# Mutational analysis of a nanobody designed against a Nocardia resolvase-like protein

Target, a resolvase-like protein from Nocardia (possibly a single domain): MSDAIVLEGIAIGYLRTDVSGDSFDLHKAAIEHLAKRWGYDVKEIVLADEHTPEPIEYLKAIARVSKADAVFTLSARHFDGCTVPADLIAVCDVVTVADKQTFARQIPSPFEFRSVTPPNKETK

Starting nanobody: QVQLQESGGGLVQAGGSLRLSCAASGSFLIVISMGWYRQAPGKQRELLASISYSGTTKYADSVKDRFTISRDNAKNTVYLQINSLKPEDTAVYYCNSWTIEESLTLEQYWGQGTQVTVSS

Computed backbone of the complex, before any changes:
């Protein structure tokens, strides 16, 4: 109700099916629910398992082509080492739905003030 | 649809070197992982090395001090430099890719293989 001026964000879901197990449908629904409530359009839910090679490279590629502002997953348990990957946070926000925690990227996101001054490149 | 084309195999003397190449072509968004396997007669196919789009490499313990994988993302080509070759390296070498299709699915592809024969 109170977020009328917030631009709709683009989100990608991410789940390890081997981590979710029998709770997969509940986890997917939880991602979709929180993302919608926070003003995101979920374009794709990326699925991986223990046999998927390079799941973070896959996830980053889908996020890039979808122009995602954030990746939503249930918890950090869906990442190796139970830690949100630094190289993923470098390209988008990551939201862990179980904790309702946002790991903000170092570059502007729809939830943060945009940088006015470019951080790179002086004139040649 | 992706096609993988290997090249660079052949006959080489023990102690020698070869550079294998594999180029991915066709219709796709991105090749996120490429790798090399080999299969000697009567043996199971074994992973030798793989490399991600970002350049992260993995090697089988048996080859990690003699083989080097690299890739050129602009050409969608992976290379395997194989040094200090031994007769037991004789095998068919296969290129492999994991590729994101335009439909956004992740698919696996294999090349036809290239023969490496190491003579003593």
């Amino acid at each position: 109700m109170s977020d009328a001026i917030v631009l709709e964000g683009i989100a990608i879901g991410y789940l390890r099916t081997d981590v979710s197990g029998d709770s997969f449908d509940l986890h997917k629904a939880a991602i979709e629910h929180l993302a919608k409530r926070w003003g995101y359009d979920v374009k794709e839910i990326v699925l991986a398992d223990e046999h998927t090679p390079e799941p973070i490279e896959y996830l980053k590629a889908i996020a890039r082509v979808s122009k995602a502002d954030a990746v939503f997953t249930l918890s950090a348990r869906h990442f190796d080492g139970c830690t949100v990957p630094a190289d993923l946070i470098a390209v988008c926000d990551v939201v862990t739905v179980a904790d309702k925690q946002t790991f903000a990227r170092q570059i502007p996101s729809p939830f943060e003030f945009r940088s006015v001054t470019p951080p790179n490149k002086e004139t040649k | 649809q992706v096609q993988l084309q290997e090249s660079g195999g052949g006959l080489v003397q023990a102690g020698g070197s070869l550079r294998l190449s594999c180029a991915a072509s066709g219709s796709f968004l991105i090749v996120i992982s490429m790798g090399w396997y080999r299969q000697a007669p009567g043996k199971q196919r074994e992973l030798l090395a793989s490399i991600s789009y970002s350049g992260t490499t993995k090697y089988a313990d048996s080859v990690k001090d003699r083989f080097t994988i690299s890739r050129d993302n602009a050409k969608n080509t992976v290379y395997l430099q194989i040094n200090s070759l031994k007769p037991e390296d004789t095998a068919v070498y296969y290129c492999n890719s994991w590729t994101i299709e335009e439909s956004l699915t992740l698919e696996q592809y294999w090349g036809q293989g290239t023969q490496v024969t190491v003579s003593s």

The site comprised a helical surface of the target around Y58 and I62, together with the loop residues E44, P53 and E54. In the starting model, binder residues I32 (CDR1) and I100, L104 and L106 (CDR3) converged on target Y58, with I100 and L104 also reaching I62. L104 extended to target E44, binder W98 lay against target P53, and binder S52 (CDR2) touched target E54.

All structures and binding outcomes described here were computed, and none was measured experimentally. Each mutant was made from the current lead, initially the starting nanobody, and compared with it. Residues are numbered sequentially along each chain, not by an antibody scheme.

## 1. L106I

Binder L106, in CDR3, rested against target Y58 and was replaced with its isomer, isoleucine. Predicted affinity decreased sharply, and the mutation was discarded. The mutant could not be placed reliably on the target. Isoleucine branches closer to the backbone than leucine, so the position may depend on shape as well as hydrophobicity.

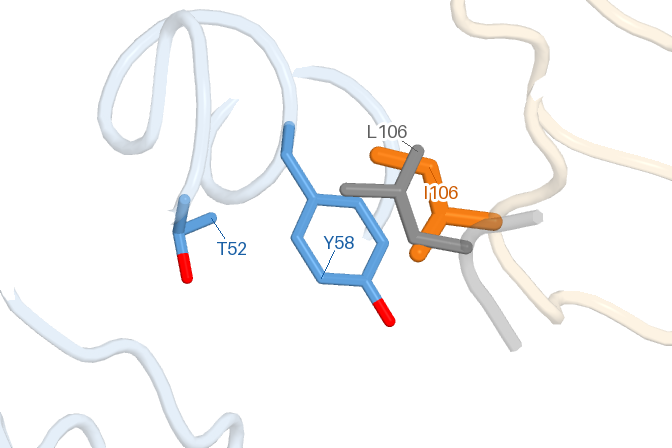
L106I beside target T52 and Y58, with the old side chain in gray, the new one in orange and target residues in blue. Dashes in these pictures mark polar contacts in a single prediction; some don't hold up in repeat predictions, and the text doesn't count them.

## 2. I32G

This mutation removed the CDR1 side chain that contacted target Y58. It was computed to be highly unfavorable, and I32 was retained. No dependable binding geometry emerged. Glycine offers no side chain to the tyrosine ring and makes the backbone more flexible, either of which could have contributed.

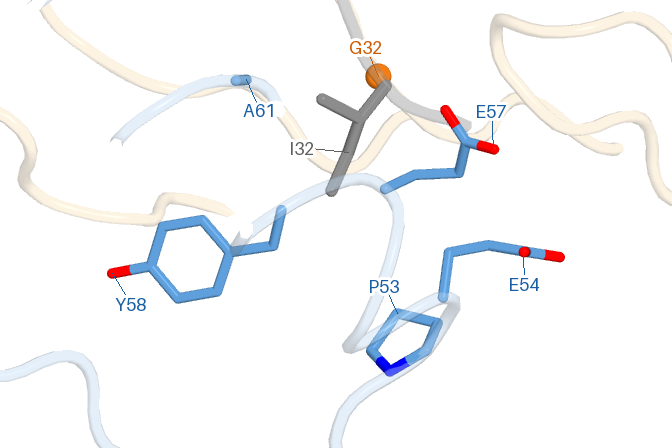
I32G overlaid on the earlier design's pose, with target P53, E54, E57, Y58 and A61.

## 3. I32Y and S52L

Binder I32, next to target Y58, became tyrosine, while binder S52, next to target E54, became leucine. The double mutant was far inferior by the score and was dropped. Its orientation on the target was uncertain. An aromatic ring may have crowded position 32, or leucine may have suited the acidic E54 poorly, but the effects could not be separated.

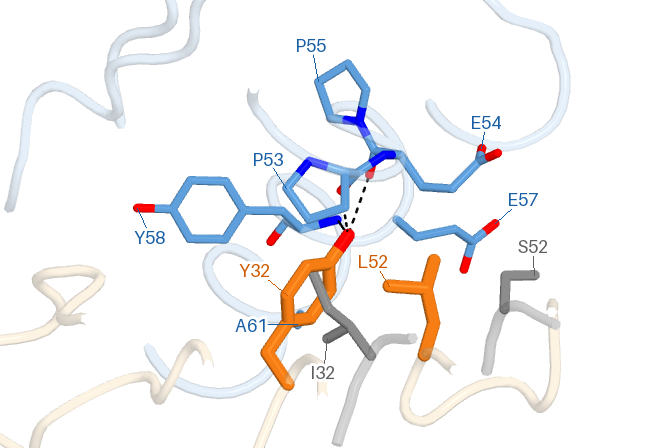
I32Y and S52L near target P53, E54, P55, E57, Y58 and A61.

## 4. Y53S and L104R

Binder Y53, in CDR2, had no consistent target contact. L104, in CDR3, touched target E44 and I62 and formed a backbone hydrogen bond to Y58. With serine and arginine in their respective places, predicted affinity increased, and this mutant became the current lead.

S53 hydrogen-bonded to target E57. R104 preserved the backbone bond and the I62 contact, adding a salt bridge to E44 and a hydrogen bond to S66. Arginine plausibly suited this mixed surface because its aliphatic stem can cover nonpolar residues while its charged tip reaches polar ones. Neither mutation could be credited individually.

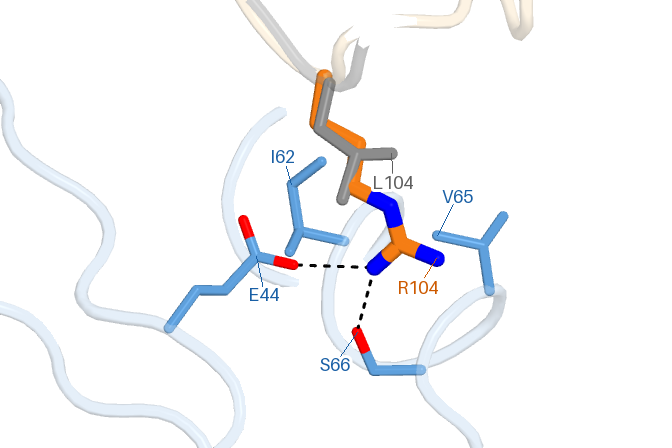
L104R with target E44, I62, V65 and S66.

## 5. L106V

Valine was substituted for the leucine adjoining target Y58. The change was predicted to be severely damaging and was not kept. As with L106I, the complex could not be modelled with confidence. Both replacements are β-branched, suggesting that leucine's more distant branch point fitted this position better.

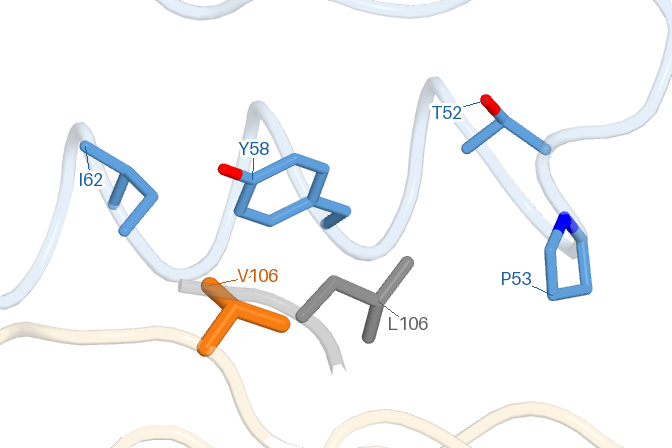
L106V with target T52, P53, Y58 and I62.

## 6. I100V

Binder I100, in CDR3, contacted target Y58 and I62 and was shortened by one carbon. The mutant was superior by the score and replaced the current lead. V100 still met Y58 but no longer reached I62. The contacts did not explain the gain, although a smaller residue may have let the loop settle more comfortably.

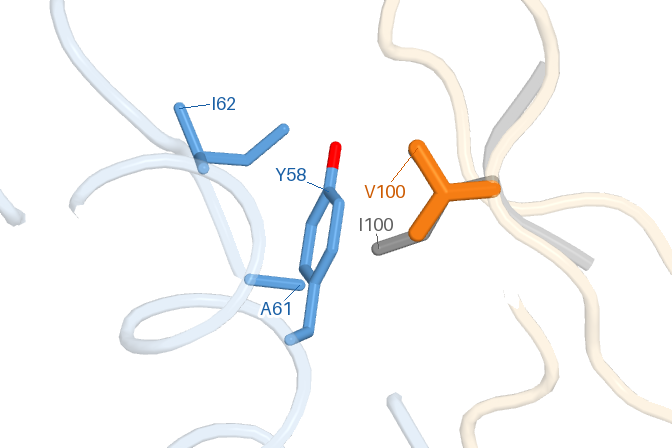
I100V with target Y58, A61 and I62.

## 7. K58L

In the current lead, binder K58 (CDR2) formed a salt bridge with target E54. Its replacement with leucine was computed to be unfavorable, so lysine stayed. L58 made no persistent contact with the target. Loss of the charge pair was a possible cause, as was the placement of a nonpolar group near a carboxylate.

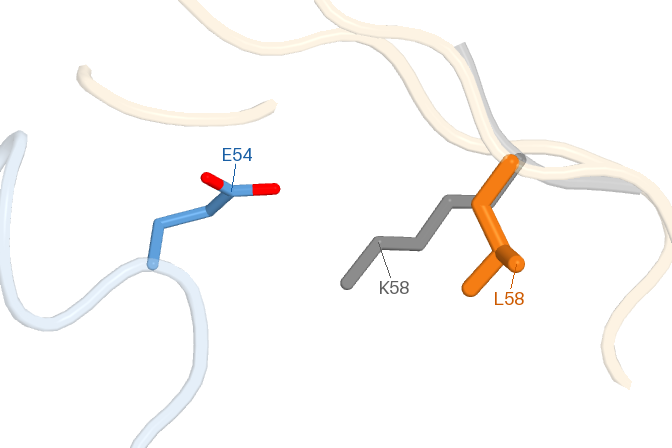
Binder K58L with target E54.

## 8. R104Q

Glutamine replaced binder R104, which formed the salt bridge to target E44, hydrogen-bonded to S66 and, through its backbone, to Y58, and lay along I62 and V65. Predicted affinity decreased, and the current lead stood. Q104 maintained the backbone bond and the I62 and V65 contacts but lost E44 and S66. The shorter, neutral side chain apparently could not span the whole patch.

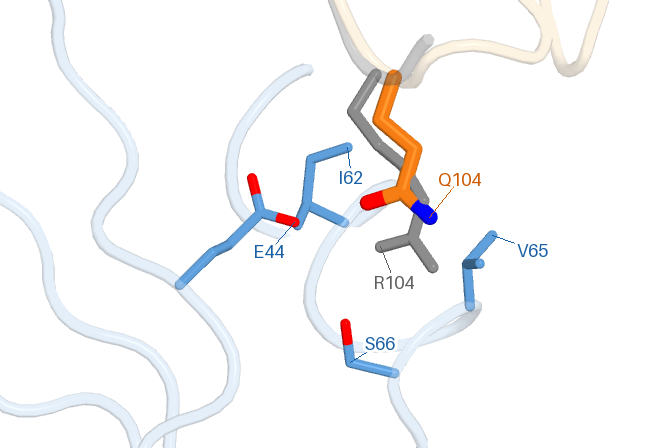
R104Q with target E44, I62, V65 and S66.

## 9. V100L and R104L

Leucine was introduced at both binder V100, which touched target Y58, and R104, which spanned the patch from E44 to S66. This combination was inferior by the score and was not adopted.

L100 contacted target Y58, A61 and I62, whereas L104 touched only V65 and lacked the backbone bond to Y58. The bulkier residue at 100 may have displaced its neighbor in the loop, though the paired mutations left this unresolved. Broader contact at one position did not ensure a better interface.

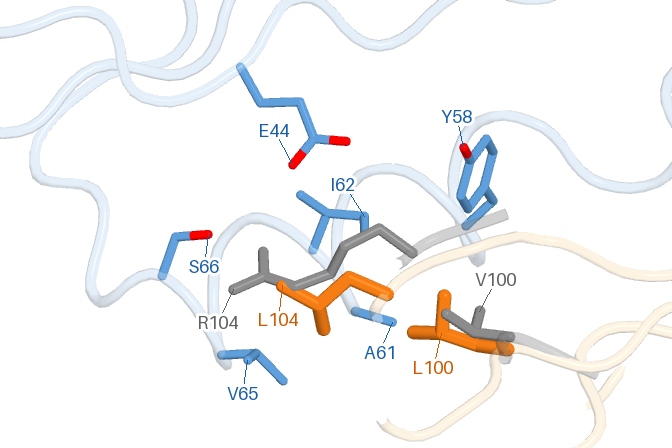
V100L and R104L with target E44, Y58, A61, I62, V65 and S66.

## 10. I32A

Binder I32, which by this stage touched target E57 as well as Y58, was truncated to alanine. A large decrease in predicted affinity followed, and the mutation was rejected. No convincing arrangement of the complex was obtained. Because alanine lacks glycine's unusual flexibility, the two results together pointed to a need for the bulk of the isoleucine side chain.

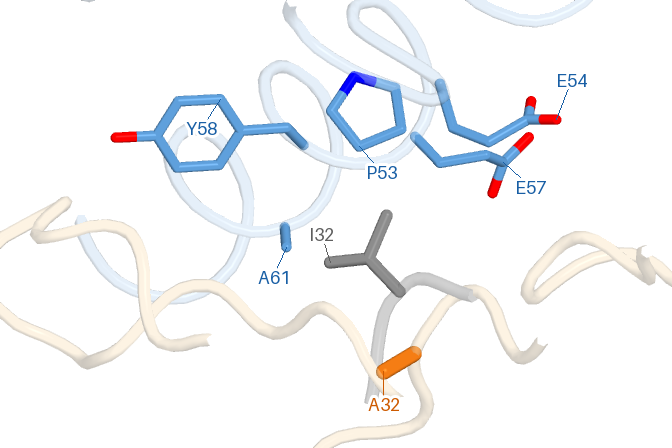
I32A overlaid on the earlier design's pose, with target P53, E54, E57, Y58 and A61.

## 11. S53F and R104L

Phenylalanine replaced binder S53, the hydrogen-bond partner of target E57, and leucine replaced R104, the partner of E44 and S66. The pair was predicted to be damaging and was set aside.

F53 had no stable target contact, like the original tyrosine. L104 touched E44 and I62 and kept the backbone bond to Y58, but the salt bridge and S66 bond were absent. This approximate reversal of mutant 4 supported the value of S53 and R104 as a pair without distinguishing between them.

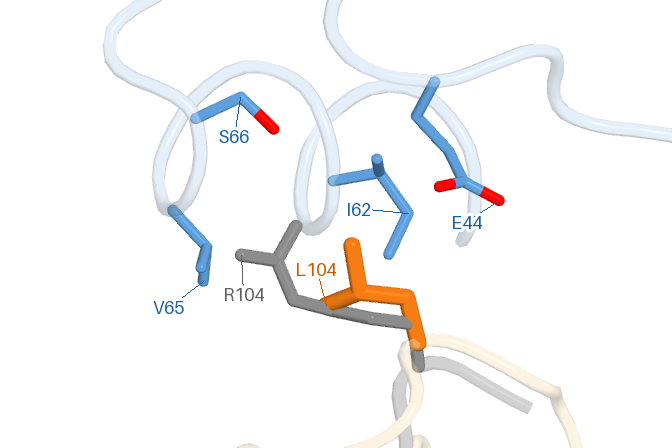
R104L with target E44, I62, V65 and S66.

## 12. L106G

The side chain of binder L106, which lay against target Y58, was removed entirely. This was computed to be strongly unfavorable, and leucine remained. G106 only grazed Y58, consistent with a need for a well-fitted hydrophobic group beside the ring.

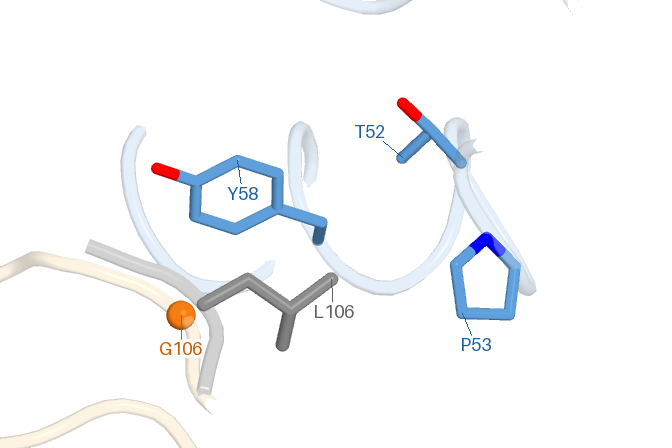
L106G with target T52, P53 and Y58.

## 13. S52N and L106W

Binder S52, in contact with target E54, became asparagine, and L106, in contact with target Y58, became tryptophan. By the score, the mutant was markedly inferior to the current lead, which was retained.

N52 hydrogen-bonded to target E54 and touched E57, while W106 spread across target T52, P53 and Y58. Binder S54 gained a hydrogen bond to target K60, and I32 shifted its contact from E57 to E54. R104, however, lost its hydrogen bonds to Y58 and S66. The large indole may have pushed CDR3 out of position, although this mutant alone could not establish which mutation was responsible.

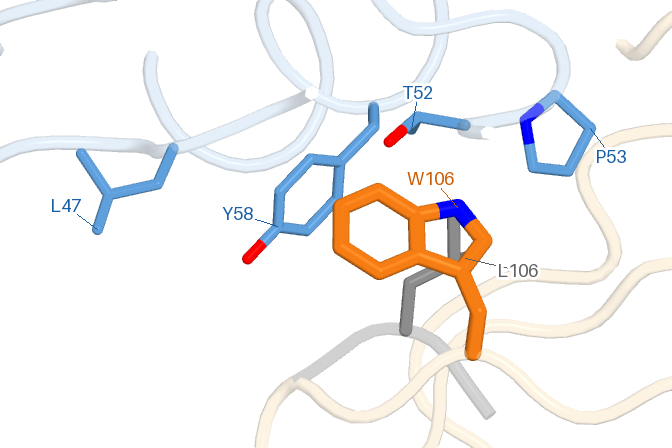
L106W with target L47, T52, P53 and Y58.

## 14. K58N and R104M

Binder K58 and R104, which formed salt bridges with target E54 and E44 respectively, were changed to asparagine and methionine. Predicted affinity was essentially unchanged, and neither mutation was carried forward.

N58 made no lasting target contact. M104 lay along E44, I62 and V65 and preserved the backbone bond to Y58, while binder L106 gained its own backbone bond to Y58. Neither salt bridge was therefore indispensable in this combination. Methionine's packing and the added bond may have compensated, and polar asparagine may have been less disruptive at 58 than leucine.

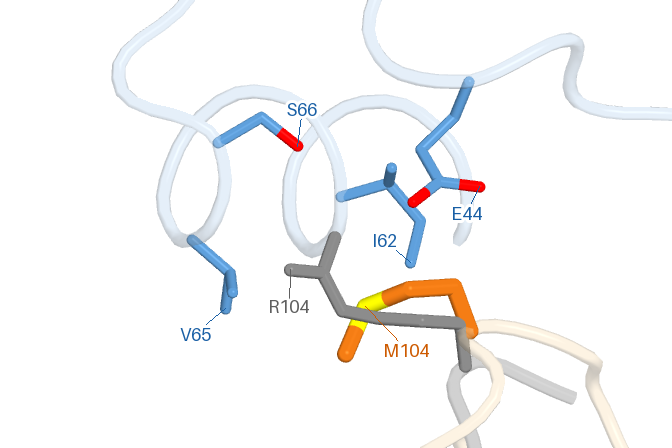
R104M with target E44, I62, V65 and S66.

## 15. R104Y

Tyrosine alone was substituted for binder R104, the residue bridging target E44, I62, V65 and S66. The mutation was predicted to be tolerated, with no clear gain, so arginine was kept. Y104 contacted E44, I62 and V65 and retained the backbone bond to Y58, without the salt bridge or S66 bond. Taken with methionine and glutamine, this suggested that broad coverage extending to E44 mattered more than positive charge itself.

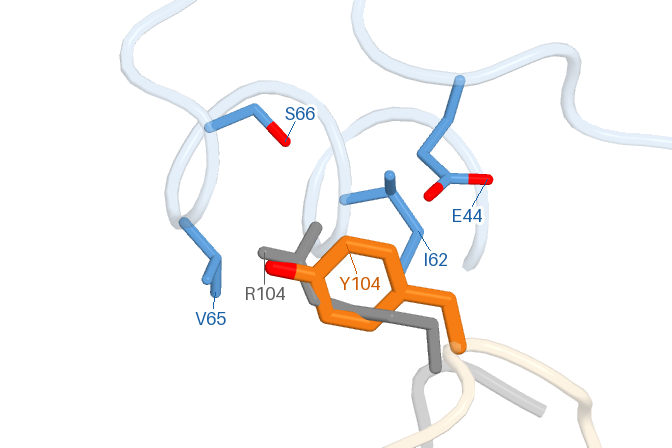
R104Y with target E44, I62, V65 and S66.

## 16. S52N

Binder S52, which touched target E54 without hydrogen-bonding to it, was changed to asparagine, this time with L106 intact. The mutation was predicted to be advantageous, and the mutant became the current lead.

N52 hydrogen-bonded to target E54 and contacted E57. Nearby, binder S54 gained a backbone hydrogen bond to target E57 and a hydrogen bond to K60. The longer amide probably helped seat CDR2 against this charged surface. The result also implicated L106W in the large loss seen in mutant 13.

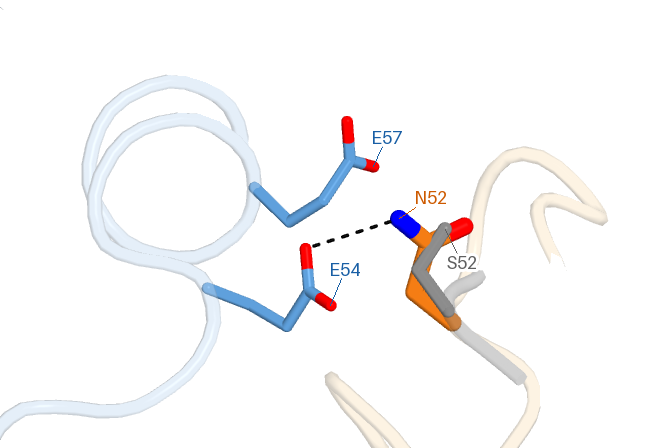
Binder S52N with target E54 and E57.

## Final design and requirements of the site

The best design overall was mutant 16, which carried S52N, Y53S, I100V and L104R. It was far superior to the starting nanobody by the score, although its interface was predicted with only moderate confidence.

Final nanobody: QVQLQESGGGLVQAGGSLRLSCAASGSFLIVISMGWYRQAPGKQRELLASINSSGTTKYADSVKDRFTISRDNAKNTVYLQINSLKPEDTAVYYCNSWTVEESRTLEQYWGQGTQVTVSS

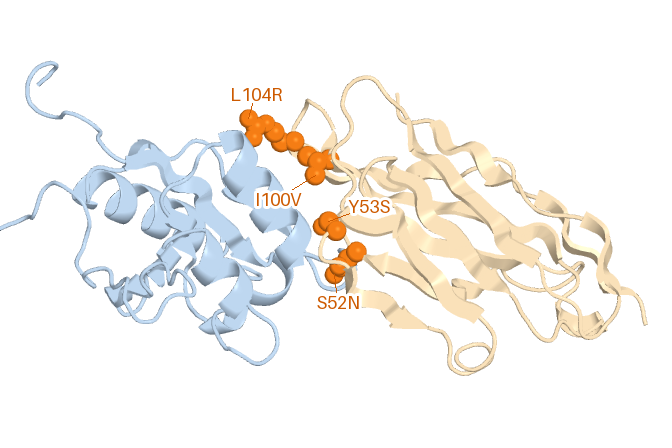
The final complex, with the target in pale blue, the binder in pale orange and side chains that differ from the start as orange spheres.

The predictions favored a closely fitted hydrophobic cluster around target Y58, formed by isoleucine at binder position 32, valine at 100 and leucine at 106. Binder W98 rested on target P53 but was never varied. At 104, they favored a long or broad side chain covering target E44, I62 and V65, with the backbone bonded to Y58. Arginine added polar interactions there, but tyrosine was comparable, as was methionine alongside K58N.

Opposite target E54, E57 and K60, the predictions favored a polar CDR2, with asparagine at 52, serines at 53 and 54, and lysine at 58. The serine at 54 was not varied, and that at 53 was never tested alone.

The changes to avoid, on this computed evidence, were truncation at 32, β-branched residues, glycine or tryptophan at 106, glutamine at 104 and leucine at 58. Tyrosine at 32, phenylalanine at 53 and leucine at 52, 100 or 104 were disfavored only in paired mutations, so their individual effects remained uncertain.